Designing a minibinder for muscle fatty acid-binding protein

The target is muscle fatty acid-binding protein from Elateroidea.

Target sequence: MALDAFLGKKYKLESSENFDEYLKAIGVNIMLRKVANTASPVVELTKSGDQYTISSVTTFRTIVVSFKDGVEFETDTVDGRKVKSTITVDGTTLHEVQKDASGKEHTIDRLFSENEIKMVLKYDDIVCIRIYKSQ

Starting binder: MSEEFKEAIKLFEEFKEDFEEAKENGDVEELLDDDDEKDEILDTLENMMDFAKQNGDEELAEEIKKFYKKLKR

The two are predicted to dock like this:
């Protein structure tokens, strides 16, 4: 699998565009938006059997998400609210769709390469781009 | 001083500013009405408090603790 080439690699946030606007639009509280905007997460993808794990480690928080390709699961948004998520593997890209309790959707695409992850978050007309560089 | 401790100081000052602005605007209840969000804020403050103690700044750790208790009420 093409994505397996990047398992265990650590990528640190280098740039972020429109993240506060994205977080505000999906309803994240201003104090938690400040936590998220201040953070420079280190992201790692691992796999055990057919289960993937994405970890995002910051100074004050560690977020861990485990999933199987195409299988819906319940997880938390960055602000602790419950959502339903489905992550699919497509080559070197992870496509994530999250649905809140109201049925509103937002998407998170993670494009992996040797030197970077390009993260594209979309909600309504807002496109947020975050670039993580390999450590 | 560690980079994590510098981040803790900066973020704590921003939390205080946000809370004071909400008080001036009558919005404190709106700011803290969701239990899951409030718990995440409180957890963040606990981690900040720990970093202050680890860096030997007991005065800052106590200041953060007072703010934590204020929000938890």
């Amino acid at each position: 699998m093409a994505l397996d080439a990047f398992l265990g690699k650590k990528y640190k946030l280098e740039s972020s565009e429109n993240f506060d606007e994205y977080l505000k639009a999906i309803g994240v509280n201003i104090m938690l938006r400040k936590v998220a905007n201040t953070a420079s997460p280190v992201v790692e993808l691992t796999k055990s059997g057919d289960q993937y794990t994405i970890s995002s480690v910051t100074t004050f928080r560690t977020i861990v998400v485990s999933f199987k390709d195409g299988v819906e699961f319940e997880t938390d948004t960055v602000d602790g609210r419950k959502v339903k998520s489905t992550i699919t593997v497509d080559g070197t890209t992870l496509h994530e769709v999250q649905k809140d309790a109201s049925g509103k959707e937002h998407t998170i695409d993670r494009l992996f390469s040797e030197n970077e992850i390009k993260m594209v978050l979309k909600y309504d007309d807002i496109v947020c781009i975050r670039i993580y560089k390999s450590q | 001083m560690s980079e994590e401790f510098k981040e803790a100081i900066k973020l704590f000052e921003e939390f205080k500013e946000d809370f004071e602005e909400a008080k001036e605007n009558g919005d404190v209840e709106e700011l803290l009405d969701d239990d899951d969000e409030k718990d995440e804020i409180l957890d963040t403050l606990e981690n900040m408090m720990d970093f202050a103690k680890q860096n030997g700044d007991e005065e800052l750790a106590e200041e953060i603790k007072k703010f934590y208790k204020k929000l938890k009420r």

Every complex described here is a computer model, and every binding outcome is a prediction drawn from those models rather than a measurement.

What happens if the binder takes F to L at position 15, in its first helix, and F to Y at position 51, in its third? Predicted binding is stronger, and this mutant becomes the best design so far. The smaller L15 still rests against the target's M31 and V35, and Y51 keeps the ring contact with the target's T59 and F60. Nearby, the binder's L11 reaches target T38 and its E37 gains a hydrogen bond to target N29, while its E7 loses one to T59. The fit may have shifted favorably, but neither swap can be credited alone.

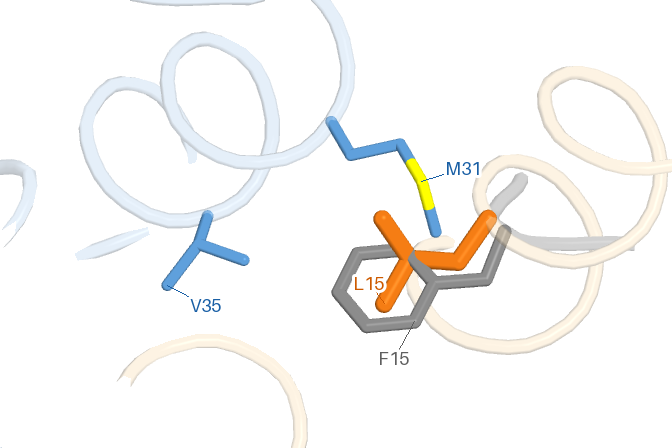
F to L at position 15 beside target M31 and V35, with the old side chain gray, the new one orange and target residues blue. Here and below, any dashes link polar atoms that lie close in one sampled model; some don't hold up in repeat predictions, and the text doesn't count them.

What about D to N at position 36 with I to Y at position 41, both in the third helix? The mutant is expected to be a much weaker binder, and the model cannot place it reliably. D36 only grazes the target's loop around D79, whereas I41 sits against the target's M31 and L32. A bulky, polar-tipped tyrosine may suit that greasy spot poorly, though there is no dependable structure to check.

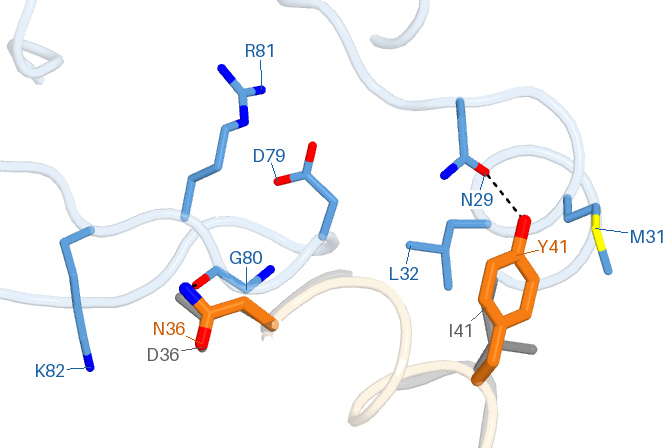
I to Y at position 41 and D to N at position 36, with target M31, L32 and D79 through K82.

How does the binder respond to L to T at position 11 and T to L at position 44? Predicted binding is far weaker. From the first helix, L11 spans the target's K34, V35, T38 and F60. The shorter threonine hydrogen-bonds to T38 and keeps V35, but lets go of K34 and F60. L44, in the third helix, meets only target V35, as before. Lost nonpolar coverage at position 11 is a plausible cause, although the larger residue at 44 may contribute.

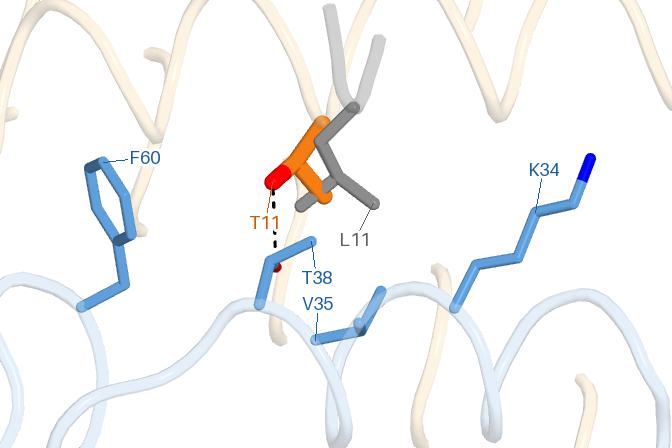
L to T at position 11, with target K34, V35, T38 and F60.

What comes of T to V at position 44 plus K to A at position 72? This pair is expected to be a stronger binder and is carried forward as the best design so far. Valine has nearly threonine's shape, with a methyl in place of the hydroxyl. It stays on the target's V35 and adds contact with target R61. Position 72, in the fourth helix, makes no lasting contact either way, so a fully nonpolar group against V35 is the likelier explanation.

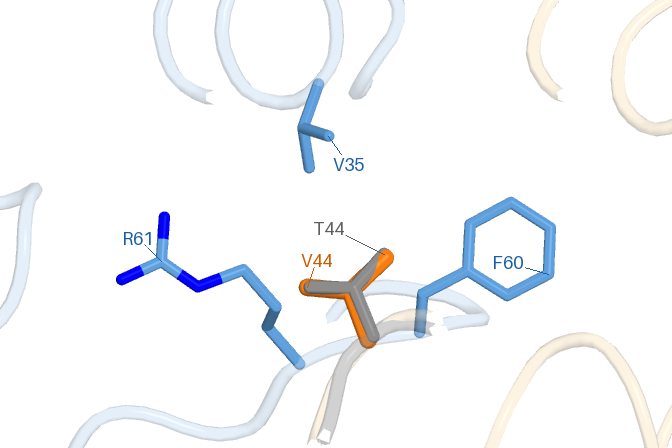
T to V at position 44, with target V35, F60 and R61.

How does the third helix fare with E to N at position 37 and N to Y at position 47? Predicted binding is much weaker. N37 still touches the target's N29 and L32, but gives up the glutamate's hydrogen bond to N29 and salt bridge to target R81. Y47 lies against the target's F60 and R61 without the hydrogen bond that N47 makes to F60's backbone. The binder's D18 also slips off target I30 and K34. Losing polar anchors may hurt, but the swaps cannot be separated.

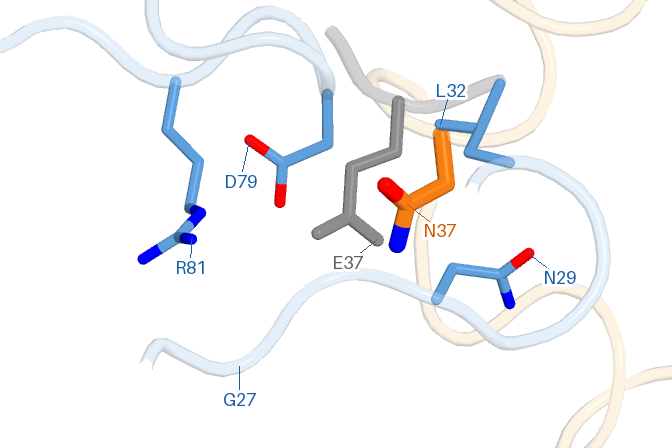
E to N at position 37, with target N29, L32, D79 and R81.

What do A to V at position 8, D to I at position 18 and E to L at position 40 do together? Predicted binding is stronger, and all three swaps enter the best design so far. In the first helix, I18 trades a salt bridge with the target's K34 for nonpolar contact across I30, M31 and K34. In the third, L40 gives up a salt bridge with target R61 and stays against L32 and D79. V8 only brushes the target's T59 and F60, while the binder's E7 and E14 gain hydrogen bonds to T59 and T38. The target's exposed hydrophobic side chains seem to favor greasy neighbors, even at the price of ion pairs, though no swap is isolated.

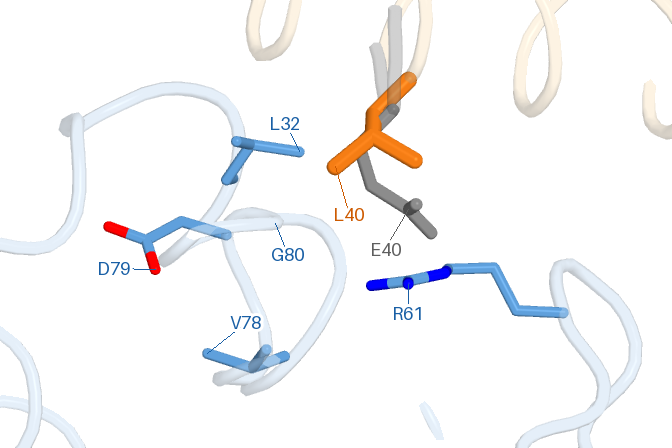
E to L at position 40, with target L32, R61 and D79.

Does anything change with E to D at position 37 and D to R at position 50, both in the third helix? Predicted binding is about the same, so neither is kept. D37 holds on to the target's L32 and adds N29, but its negative charge still sits near the target's D79. Position 50 has no steady partner on the target with either charge.

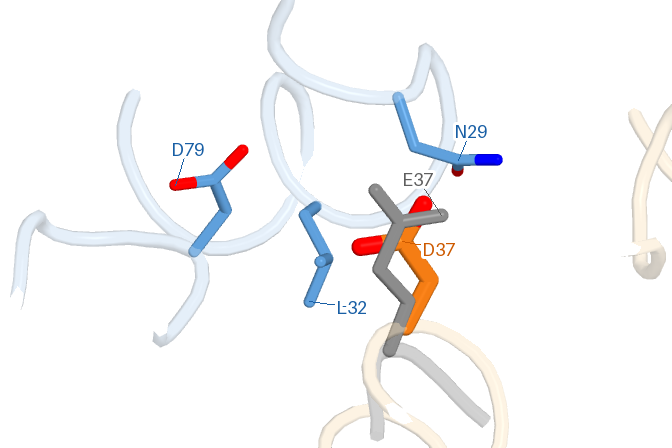
E to D at position 37, with target N29, L32 and D79.

What follows from E to L at position 7, L to Y at position 11 and I to F at position 41? The mutant is expected to be a far weaker binder. In the first helix, L7 touches the target's T38 and F60 but cannot make E7's hydrogen bonds to S40 and T59. Y11 keeps leucine's partners and hydrogen-bonds to the backbone of target M31, and F41 stays on M31 and L32. However, the binder's I18 leaves M31 and its V44 leaves target V35, suggesting that the new rings disturb the packing around them.

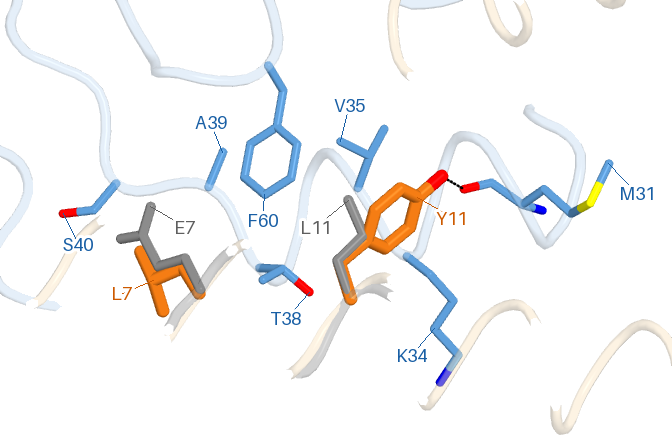
L to Y at position 11 and E to L at position 7, with target M31, K34, V35, T38, S40 and F60.

What of E to H at position 7, E to M at position 14 and M to Q at position 48? Predicted binding is weaker by a wide margin. The first-helix glutamates hydrogen-bond to the target, E7 to S40 and T59 and E14 to T38, whereas their replacements hardly reach it. In the third helix, polar Q48 only skims the target's F60, which methionine lies against. The combined loss of polar and nonpolar contact probably explains the drop.

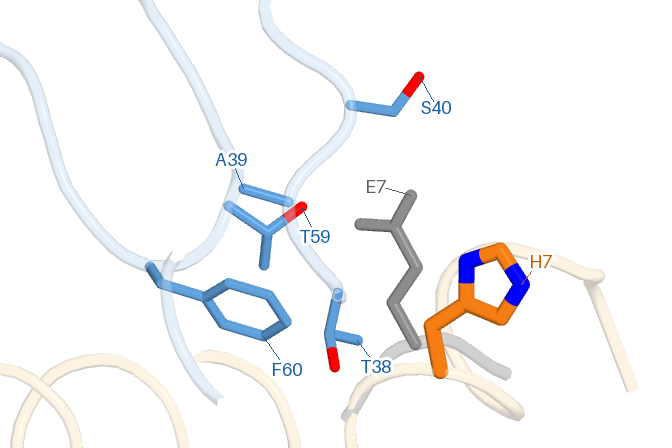
E to H at position 7, with target T38, S40, T59 and F60.

Where do E to P at position 4, L to F at position 15 and E to D at position 37 lead? Predicted binding hardly moves, and the swaps are left behind. P4, early in the first helix, touches the target's T59 as glutamate does. F15 keeps target M31 and adds V35, and D37 again adds N29 while remaining near D79. Position 15 appears to accept either leucine or phenylalanine in this setting.

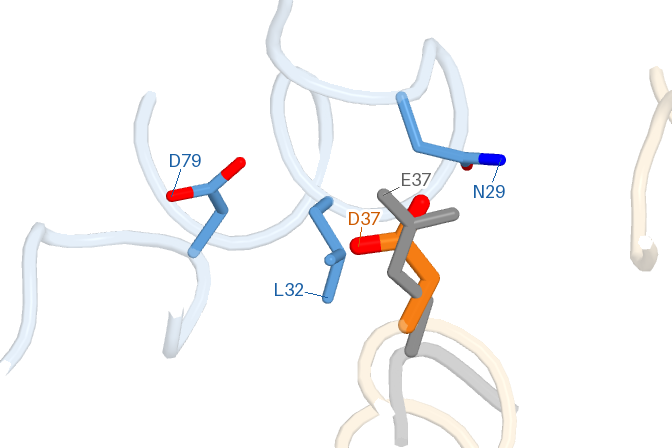
E to D at position 37, with target N29, L32 and D79.

And E to P at position 4 paired with D to N at position 57? The mutant is expected to bind about as well as the best design so far, which stays in place. P4 again meets the target's T59, and position 57 lies in a binder loop with no lasting target contact. Proline is often tolerated near the start of a helix, which may be why it passes here.

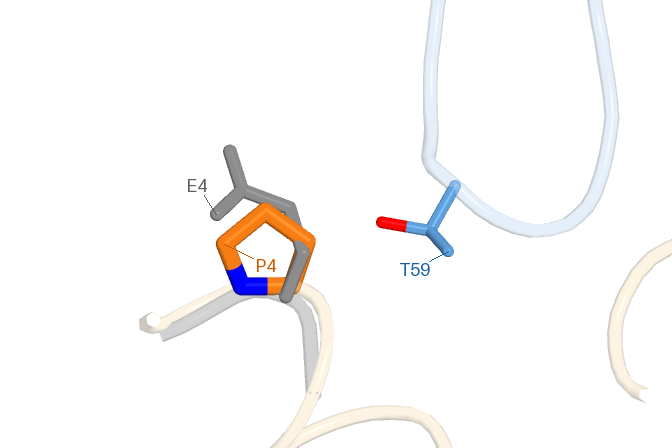
E to P at position 4, with target T59.

What is the effect of E to Q at position 4 and E to T at position 7? Predicted binding is essentially unchanged, and neither swap is adopted. The short T7 loses the hydrogen bonds to target S40 and T59, and the binder's E14 loses its bond to T38. In exchange, Q4 hydrogen-bonds to T59, the binder's V8 and N47 settle against target F60, and its L15 reaches V35. E7's bonds thus look dispensable, at least when other contacts fill in.

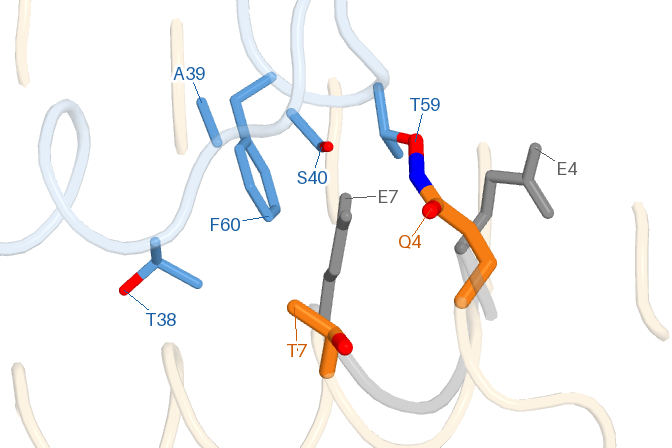
E to T at position 7 and E to Q at position 4, with target T38, S40, T59 and F60.

How do L to H at position 40 and N to M at position 47 play out? This is expected to be a weaker binder. H40 puts a more polar ring against the target's L32 and touches G80 instead of D79. M47 leans on the target's F60, but its side chain cannot donate asparagine's hydrogen bond to that backbone. Either loss could be responsible, and both replacements tried for N47 remove the same bond.

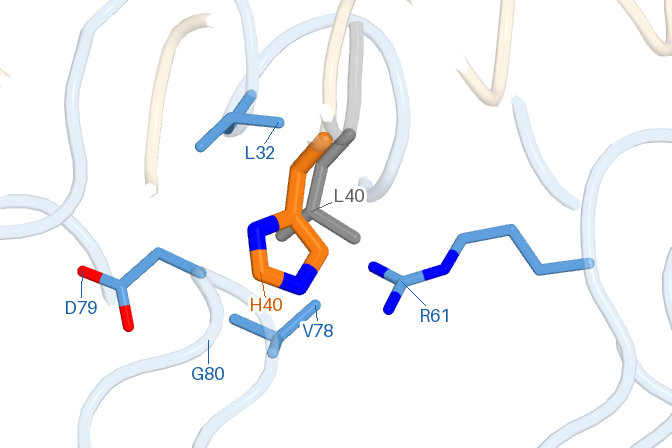
L to H at position 40, with target L32, D79 and G80.

What if the swaps are L to V at position 15, F to Y at position 67 and L to H at position 71? Predicted binding becomes much weaker. All three original residues border the target's M31, though L71 only just. V15 keeps its contact, but Y67 and H71, in the fourth helix, lose theirs. The binder's F19 now meets M31, yet a smaller, more polar lining probably makes a poorer seat for methionine and may loosen the binder's own core.

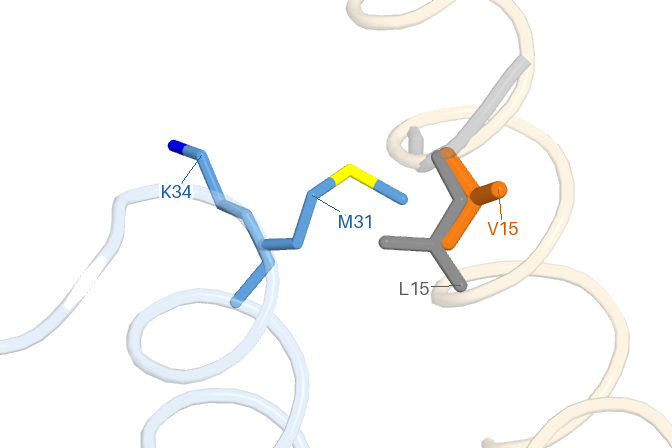
L to V at position 15, with target M31 and K34.

What results from I to V at position 18 and I to L at position 41? Predicted binding stays level, and the isoleucines are retained. V18 still meets the target's I30, M31 and K34, and L41 still meets M31 and L32. The binder's E14 exchanges its hydrogen bond to target T38 for contact with K34. Both swapped positions seem to accept a similar aliphatic side chain.

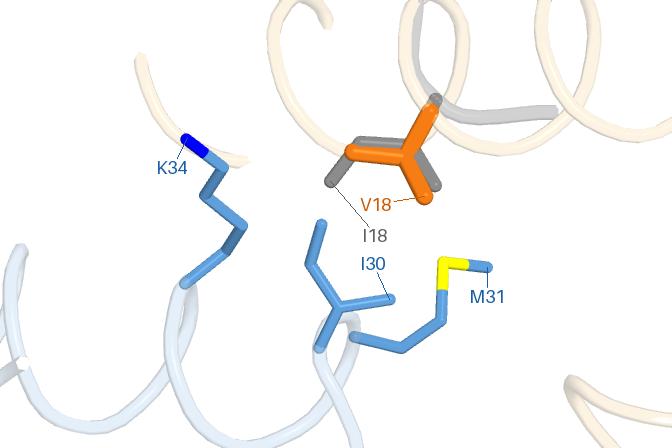
I to V at position 18, with target I30, M31 and K34.

Do E to D at position 37, K to E at position 65 and A to K at position 72 make a difference? No real change in binding is predicted, so they are not carried forward. D37 once more touches the target's N29 and L32 near D79, and the fourth-helix positions have no steady target contact. Restoring K72 at no apparent cost supports the idea that V44 drove the earlier gain.

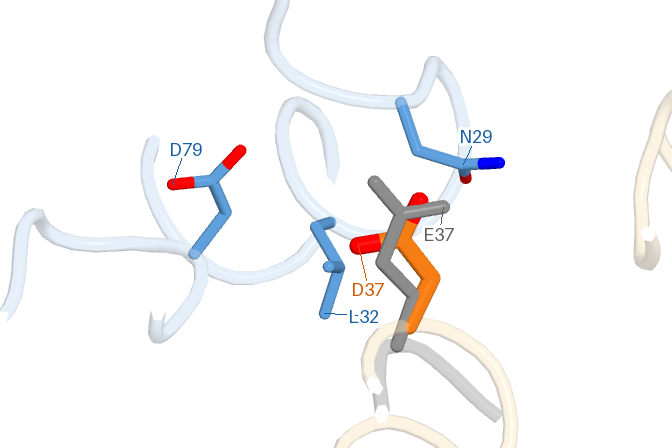
E to D at position 37, with target N29, L32 and D79.

What happens with E to Y at position 4 and V to Y at position 44? Predicted binding is weaker. Y4 touches the target's T59, like the other residues tried there. Y44 keeps valine's contacts with target V35, F60 and R61 and extends to L32. The contacts alone do not explain the decline, but leucine at 44 also appeared in a weaker mutant, hinting that room there is limited.

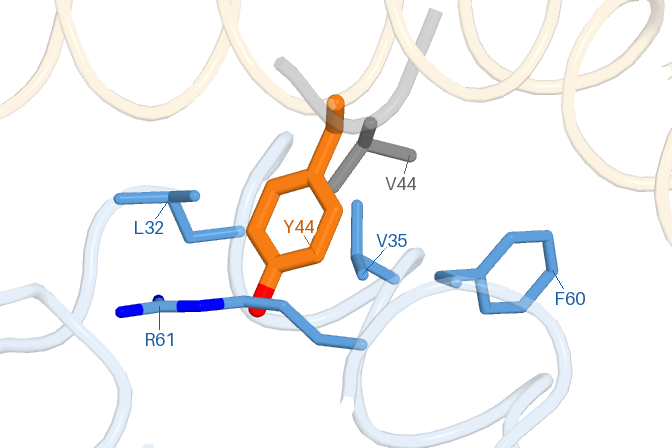
V to Y at position 44, with target L32, V35, F60 and R61.

How does the binder take I to D at position 41, F to L at position 67 and L to M at position 71? It is expected to be a much weaker binder, with no trustworthy placement on the target. I41 normally covers the target's M31 and L32, and F67 also rests on M31. Burying a charged aspartate there would probably be costly, though the fourth-helix swaps may share the blame.

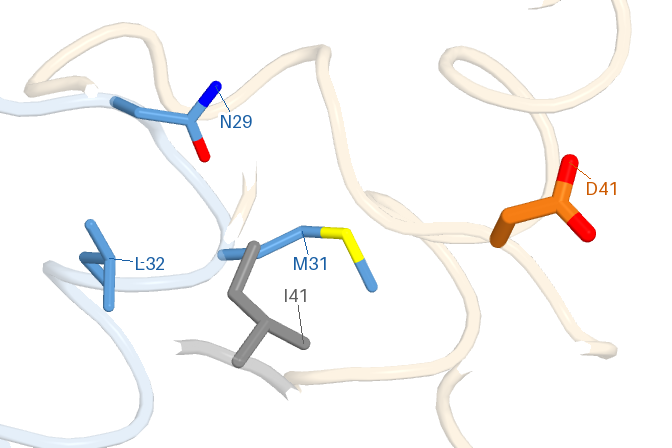
I to D at position 41, with the mutant laid onto the earlier design's pose beside target N29, M31 and L32.

The best design overall carries A to V at position 8, F to L at 15, D to I at 18, E to L at 40, T to V at 44, F to Y at 51 and K to A at 72. Its modeled interface is confident, and its predicted binding is much stronger than the starting binder's.

Final binder: MSEEFKEVIKLFEELKEIFEEAKENGDVEELLDDDDEKDLILDVLENMMDYAKQNGDEELAEEIKKFYKKLAR

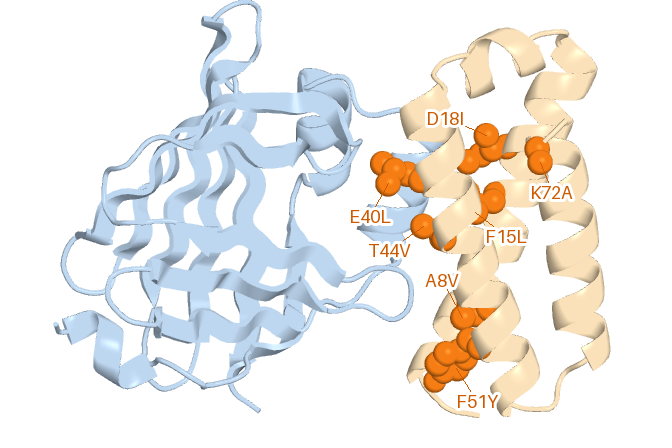
The whole final complex, with the target pale blue, the binder pale orange and side chains that differ from the start shown as orange spheres.

The predictions favor a binder that covers the target's I30, M31, L32, V35 and F60 with well-fitted nonpolar side chains. On the binder, that means leucine at 11 and 40, leucine or phenylalanine at 15, isoleucine or valine at 18, isoleucine or leucine at 41, and a compact valine at 44. F67 helps enclose the target's M31, while M48 and Y51 lie along its T59–F60 loop. Among the polar contacts, N47's hydrogen bond to the target's backbone looks most worth keeping. Position 37 accepts either acid, position 4 is permissive, and the hydrogen bonds from E7 and E14 can be traded for other contacts.

The predictions disfavor mutants with aromatic rings at 11, 41 or 44, or with more polar residues at 11, 40, 41, 48 or 67. Because swaps were always tested in groups, these preferences are inferences, but they point the same way: match the size and chemistry of each side chain to the hydrophobic patch, since extra contacts alone do not ensure stronger predicted binding.